# Fitting a helical minibinder to a bacterial heme-binding protein

The site on this heme-binding protein from Pseudomonadota posed a mixed chemical problem. Tryptophans, phenylalanines and leucines offered greasy surfaces to cover, while nearby basic side chains and backbone groups needed polar partners or water. A 74-residue helical minibinder had to accommodate both. All structures and binding outcomes here were computed, not measured.

Target sequence: MANEQPDYTVIKKDNEFEIRQYTNFLTATVETEGERDEAIGKGFRILFKYISGENKNKESISMTVPVMQKSTGVNKWNVSFVVPKKFNQQNVPQPDNQSVKIINNSNLKVIVITFSGLFSNENIKENEAKIRNYIKEKGLKIEEPAIYAGYNAPWTLWFLKRNEVLFKLIS

Starting binder: QLEVFLRLHEEMDELMKRVAKGDSENAEEEFEKLVKKMEKEFAKAGEGDNPFFKKDMKEMREYFEEMVEFKANQ

Predicted structure:
């Protein structure tokens, strides 16, 4: 069964590169500390408890994709789950854990590179370099920092994983 | 071979979703069965000692145990 993901329109596709316009969507977001891979694991565990009933409604919320990660400083990361679109600001279960914030994401237009395999620092660095070269060649304007997205649960064997590096487009 | 792992992973995902909803009946037995199947498939390929596989299986077990414990204390 495929997990829900936020809706988007593909504006342009060029091999592994894609420009997307997302519709508005909510995320459940937590800031965690550590190196990237450690921080995403911490964030995933907190958010998984939220969707599993650690909320004011004691409600099980369907797992979605992707899990997003974005740097907020040295050894600090925002980790986000996409909230299913059946929820809105008025009815989304409120987190019991005060560190978890419900955030509205609007007007998100992105340039994306898709890659498979390990969601490792090395693979991310390699693919980030590729998308930055593409951005430069096409004259695109982006907002820093990169967003990293994983389309599989952390218990997924590495060779089955689908990953992305994204940048928000300014223009 | 890739198809077998995709199927086993679908089963693992479904098991984890069931446990997250509080349905843990026979969950440990089912988890161990899935782990054994994955280990058997890697052993057939001569990859039973692959460090990436060992790491992933350890993480998989940690997540399973944490979720079962979380729901048991709810």
């Amino acid at each position: 069964m495929a997990n829900e993901q936020p809706d988007y329109t593909v504006i342009k596709k060029d091999n592994e590169f894609e420009i997307r316009q997302y519709t508005n969507f909510l995320t459940a977001t937590v800031e965690t500390e550590g190196e990237r891979d450690e921080a995403i694991g911490k964030g995933f565990r907190i958010l998984f408890k939220y969707i599993s009933g650690e909320n004011k409604n004691k409600e099980s919320i369907s797992m979605t994709v992707p899990v997003m990660q974005k740097s907020t400083g040295v050894n600090k990361w925002n980790v986000s789950f996409v909230v299913p679109k059946k929820f809105n600001q008025q009815n989304v279960p409120q987190p019991d854990n005060q560190s978890v914030k419900i955030i509205n994401n609007s007007n998100l237009k992105v340039i994306v590179i898709t890659f498979s395999g390990l969601f490792s620092n090395e693979n991310i660095k390699e693919n980030e370099a590729k998308i930055r070269n593409y951005i430069k060649e096409k004259g695109l304007k982006i907002e820093e920092p990169a967003i990293y997205a994983g389309y599989n649960a952390p218990w997924t064997l590495w060779f089955l994983k689908r990953n992305e590096v994204l940048f928000k487009l300014i223009s | 071979q890739l198809e077998v792992f995709l199927r086993l992973h679908e089963e693992m995902d479904e098991l984890m979703k069931r446990v997250a909803k509080g349905d843990s009946e026979n969950a440990e037995e089912e988890f161990e069965k899935l782990v054994k199947k994955m280990e058997k498939e890697f052993a057939k390929a001569g990859e039973g000692d692959n460090p990436f596989f060992k790491k992933d299986m350890k993480e998989m077990r940690e997540y399973f145990e944490e979720m079962v414990e979380f729901k048991a204390n709810q």

Each variant was made from the working design, the best so far, and compared with it. Swaps always refer to binder residues.

## Leu2→Phe + Phe53→Ile

Leu2, in the first helix, lay against the target's Phe159 and Leu160; Phe53, in the third, covered its Leu157 and Trp158. The swaps likely made the binder a looser one.

Phe2 kept the same partners, but Ile53 only grazed Trp158, and the binder's His9 lost its backbone hydrogen bonds to the target. The smaller, branched isoleucine may have underfilled the space left by the ring.

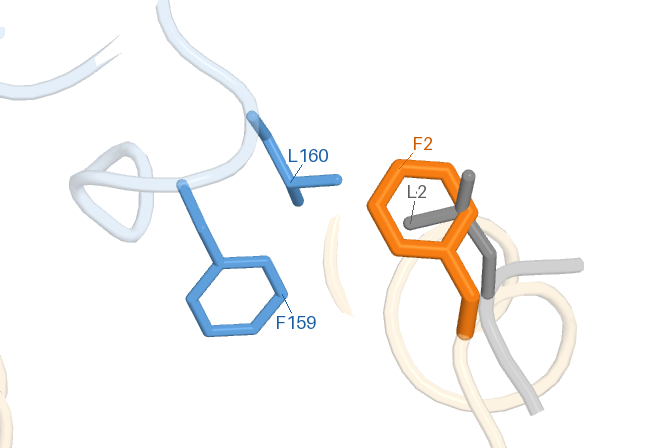
Leu2→Phe beside the target's Phe159 and Leu160, with the old side chain gray, the new one orange and target residues blue. Each close-up shows one of several predicted models, with close polar atoms joined by dashes; the text goes by what most predictions agree on, which may be fewer bonds.

## Phe42→Thr + Met60→Lys

Phe42, in the second helix, rested on the target's Trp158 and Phe159, and Met60, in the third, on its Trp155. With both swaps present, the binder's hold was predicted to loosen greatly.

No reliable bound structure emerged. Removing a ring and adding a charge probably both suited these hydrophobic partners poorly.

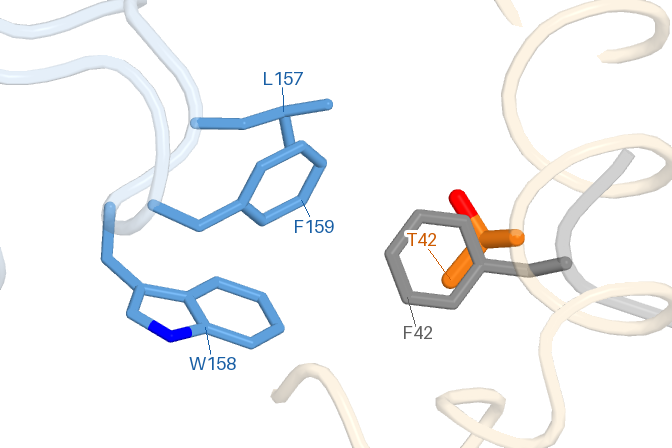
Phe42→Thr, laid onto the earlier design's pose, near the target's Leu157, Trp158 and Phe159.

## Phe5→Tyr + Phe42→Leu

Phe5 contacted the target's Leu157 and Phe159, while Phe42 met its Trp158 and Phe159. This variant's predicted binding was judged much worse than the working design's.

Its placement on the target was uncertain. Tyrosine may have buried an unpaired hydroxyl, or leucine may have been too small to replace the ring.

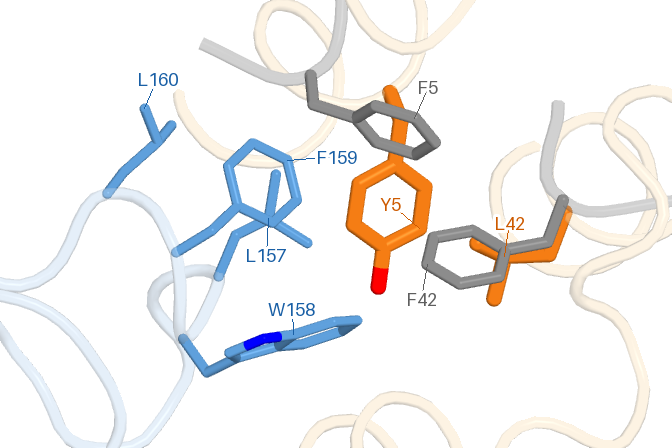
Phe5→Tyr + Phe42→Leu near the target's Leu157, Trp158, Phe159 and Leu160.

## His9→Ala + Met16→Phe + Glu66→Ser

His9 hydrogen-bonded to the target's backbone at Trp155 and Leu157 and lay against Thr156, Leu157 and Leu160. Met16 touched the target's Trp155, and Glu66 formed a salt bridge with its Arg45. Modeling suggested that the binder lost much of its affinity.

Phe16 still met Trp155, but Ala9 and Ser66 scarcely reached the target. Shortening two side chains plausibly cost too much contact, although crowding by Phe16 could not be excluded.

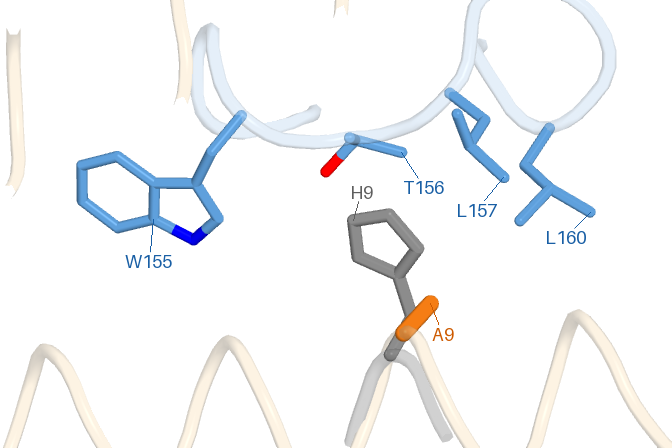
His9→Ala beside the target's Trp155, Thr156, Leu157 and Leu160.

## His9→Glu + Glu14→Asp + Phe52→Trp

His9 bound the target's Trp155–Leu160 stretch, Glu14 brushed its Met1, and Phe52 sat on its Leu118 and Trp158. The swaps were expected to leave affinity about intact.

Glu9 retained the packing and the bond to Leu157's backbone, Asp14 made no lasting contact, and Trp52 kept both partners. Preserved packing may explain the tolerance.

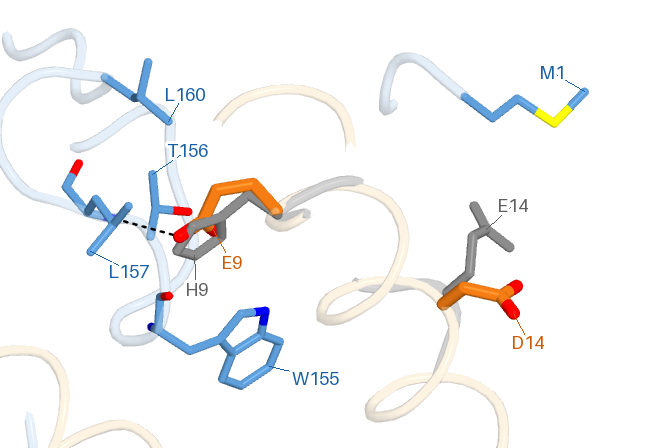
His9→Glu + Glu14→Asp with the target's Met1, Trp155, Thr156, Leu157 and Leu160.

## Phe53→Asn + Met60→Leu + Lys71→Glu

Phe53 covered the target's Leu157 and Trp158, Met60 touched its Trp155, and Lys71 hydrogen-bonded to its Ser52 backbone. The trio likely made a far looser binder.

The complex could not be modeled with confidence. Small, polar asparagine seemed a poor substitute for the ring, though either companion could have contributed.

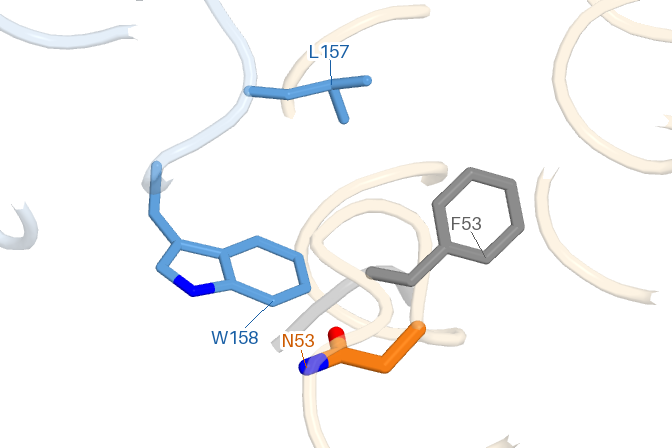
Phe53→Asn, laid onto the earlier design's pose, beside the target's Leu157 and Trp158.

## Asp13→Glu + Lys21→Glu + Glu66→His

Asp13 hydrogen-bonded to the target's Trp155, Lys21 skimmed its Ser60, and Glu66 paired with its Arg45. With these swaps, the binder's grip was expected to weaken sharply.

No dependable pose was found. The longer Glu13 may have misplaced a hydrogen-bond acceptor, and His66 could not supply the old salt bridge, but the cause remained unresolved.

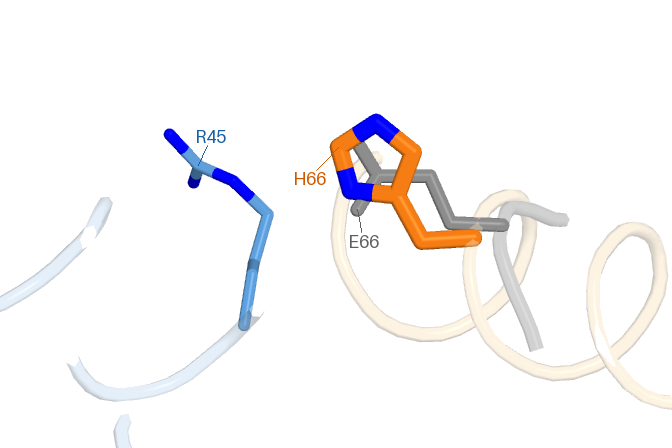
Glu66→His beside the target's Arg45.

## Phe52→Tyr + Tyr63→Trp + Phe70→Leu

Phe52 met the target's Leu118 and Trp158. Tyr63 nestled among its Phe44, Arg45, Pro154 and Trp155, hydrogen-bonding to Arg45, and Phe70 lay on its Lys49 and Glu54. The variant's computed binding was judged roughly equivalent.

Tyr52 and Trp63 preserved the packing, while Leu70 reached only Lys49. The hydrogen bond from position 63 vanished, suggesting that its aromatic surface mattered more than its hydroxyl.

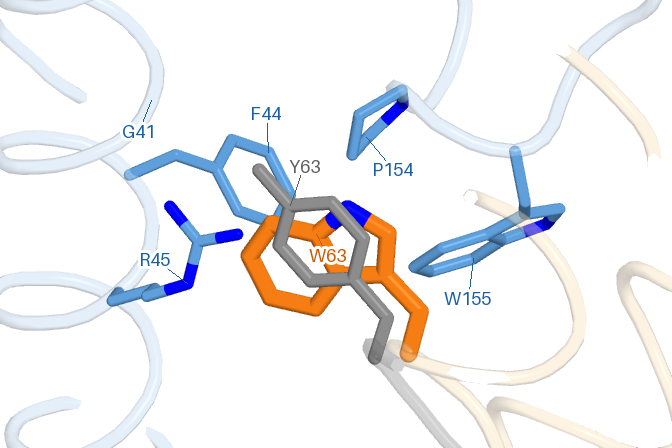
Tyr63→Trp among the target's Gly41, Phe44, Arg45, Pro154 and Trp155.

## Phe52→Gln + Met67→Phe + Lys71→Arg

Phe52 rested on the target's Leu118 and Trp158, Met67 on its Phe48, and Lys71 bonded to its Ser52 backbone. Modeling suggested that the binder gained affinity, and this variant became the working design.

Gln52 kept both partners, Phe67 spanned the target's Phe48 and Trp155, and Arg71 made no persistent contact. The binder's His9 lost its bond to Trp155's backbone. Bridging two target rings was a plausible source of the gain, though no swap was tested alone.

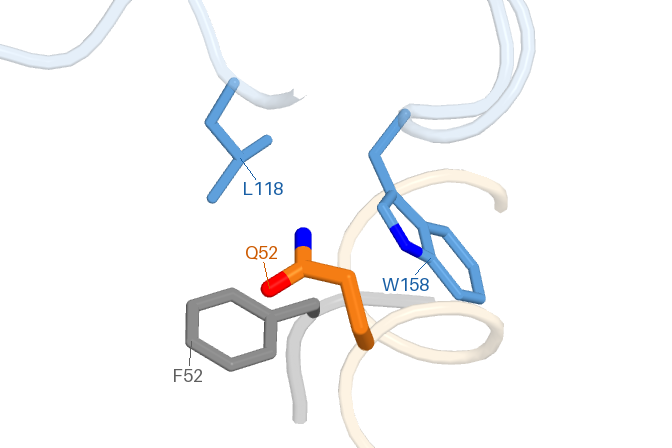
Phe52→Gln beside the target's Leu118 and Trp158.

## His9→Val + Lys21→Thr

His9 packed against the target's Thr156, Leu157 and Leu160 and still bonded to Leu157's backbone; Lys21 now touched the target's Ser52. The pair was expected to leave affinity essentially unchanged.

Both replacements kept the packing, and Val9 did so without a hydrogen bond. Filling the space at position 9 therefore seemed more important than polarity.

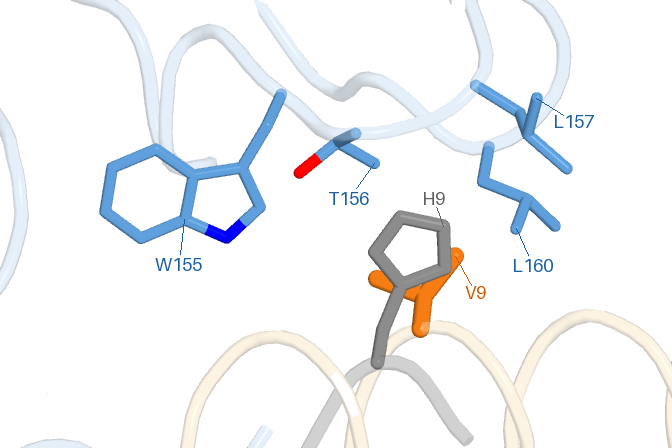
His9→Val beside the target's Trp155, Thr156, Leu157 and Leu160.

## Asp56→Ser + Met60→Ile

Asp56 leaned on the target's Leu157 and hydrogen-bonded to its Trp158 backbone, while Met60 met its Trp155. These swaps likely left the binder looser than the working design.

Ile60 still touched Trp155, but Ser56 made only glancing contact, and the binder's Phe5 and His9 lost Leu157. Serine's short reach or isoleucine's branching may have unsettled the fit around this loop.

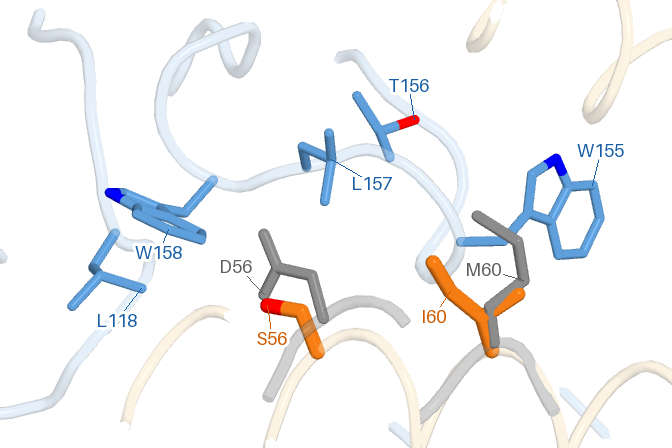
Asp56→Ser + Met60→Ile with the target's Leu118, Trp155, Thr156, Leu157 and Trp158.

## His9→Met + Phe70→Trp

His9 adjoined the target's Thr156, Leu157 and Leu160, with one backbone hydrogen bond, and Phe70 touched its Lys49. With both swaps in place, the binder's hold was predicted to tighten, and they were carried into the working design.

Met9 kept the packing without the bond, while Trp70 spread across the target's Lys49, Ser52 and Glu54. Flexible methionine may have fitted the leucines better, and the larger indole may have buried more surface; their shares were not separable.

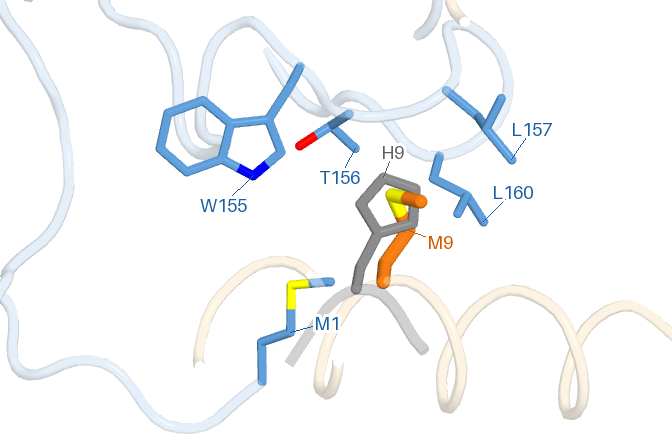
His9→Met with the target's Met1, Trp155, Thr156, Leu157 and Leu160.

## Glu59→Leu + Tyr63→Arg + Phe67→Tyr

Glu59 grazed the target's Pro154, Tyr63 sat among its Phe44, Arg45, Pro154 and Trp155, and Phe67 bridged its Phe48 and Trp155. Predicted binding for this variant was judged far worse.

Leu59 gained packing on Pro154 and Trp155, and Tyr67 kept both partners. Arg63, however, lost Phe44 and Pro154 and brought a positive charge close to Arg45. Repulsion and lost aromatic packing probably outweighed the additions.

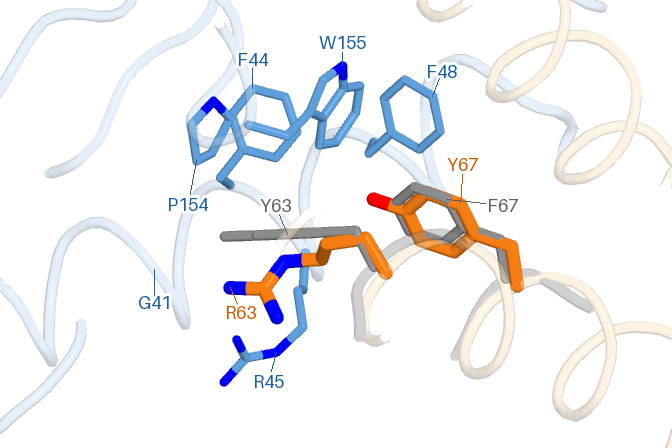
Tyr63→Arg + Phe67→Tyr among the target's Gly41, Phe44, Arg45, Phe48, Pro154 and Trp155.

## Leu6→Glu + Lys21→Gln + Asp49→Gly

Leu6 contacted the target's Leu160 and Lys21 its Ser60; Asp49, in a binder loop, had no regular partner. Modeling suggested that the binder retained its affinity.

Glu6 largely withdrew from Leu160, Gln21 added a hydrogen bond to Ser60, and Gly49 stayed out of contact. A small loss and gain may have canceled.

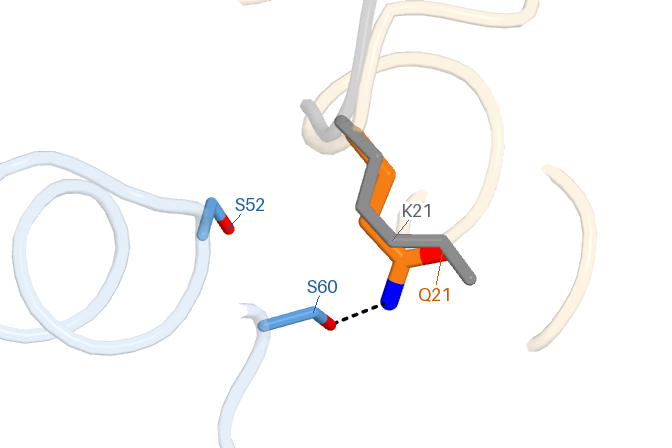
Lys21→Gln near the target's Ser52 and Ser60.

## Lys17→Glu + Asp56→Glu + Glu66→Tyr

Lys17 touched the target's Met63, Asp56 engaged its Leu157 and Trp158 backbone, and Glu66 paired with its Arg45. The swaps were expected to leave affinity much as it was.

Glu17 met the target's Phe48 instead, and Glu56 packed against Trp158 without the backbone bond. Tyr66 lay along the target's Arg45 and Lys49, hydrogen-bonding to the latter. New contacts apparently offset the lost ones, including the salt bridge.

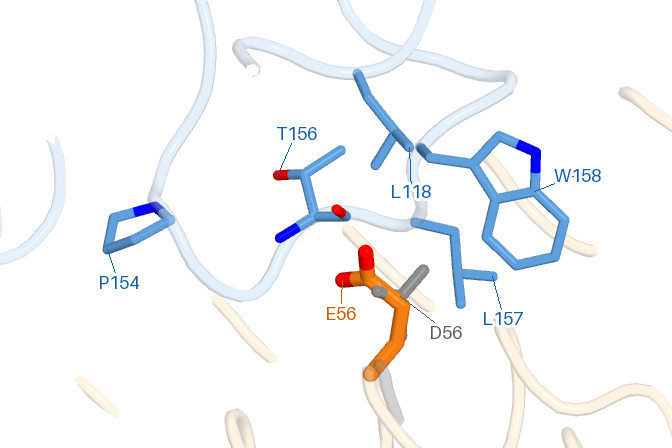
Asp56→Glu among the target's Leu118, Pro154, Thr156, Leu157 and Trp158.

## The overall best design

The best design carried His9→Met + Phe52→Gln + Met67→Phe + Phe70→Trp + Lys71→Arg. It was predicted to bind far better than the start, with a confidently modeled interface in which Arg71 did reach the target's Ser52 backbone.

Final binder: QLEVFLRLMEEMDELMKRVAKGDSENAEEEFEKLVKKMEKEFAKAGEGDNPQFKKDMKEMREYFEEFVEWRANQ

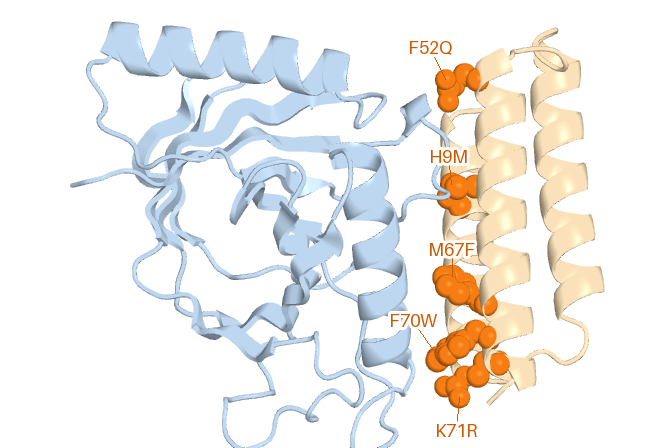
The final complex, with the target pale blue, the binder pale orange and side chains that differ from the start as orange spheres.

## What this target wanted

Because swaps came in groups, each preference was an inference. The predictions favored hydrophobic cover for the target's Trp155–Leu160 stretch, supplied by the binder's Phe5, Met9, Met16, Phe42, Phe53 and Met60, with Asp13 and Asp56 adding hydrogen bonds. Position 9 seemed to need bulk more than polarity, while position 52 accepted aromatics or glutamine.

Along the target's Phe44–Glu54 stretch, the predictions favored aromatic binder residues: tyrosine or tryptophan at 63, phenylalanine at 67 and tryptophan at 70. Glutamate or tyrosine at 66 suited the target's Arg45. They disfavored variants that shrank Phe42 or Phe53, replaced Met60, cut positions 9, 56 or 66 down to alanine or serine, or set a positive charge against the target's Arg45.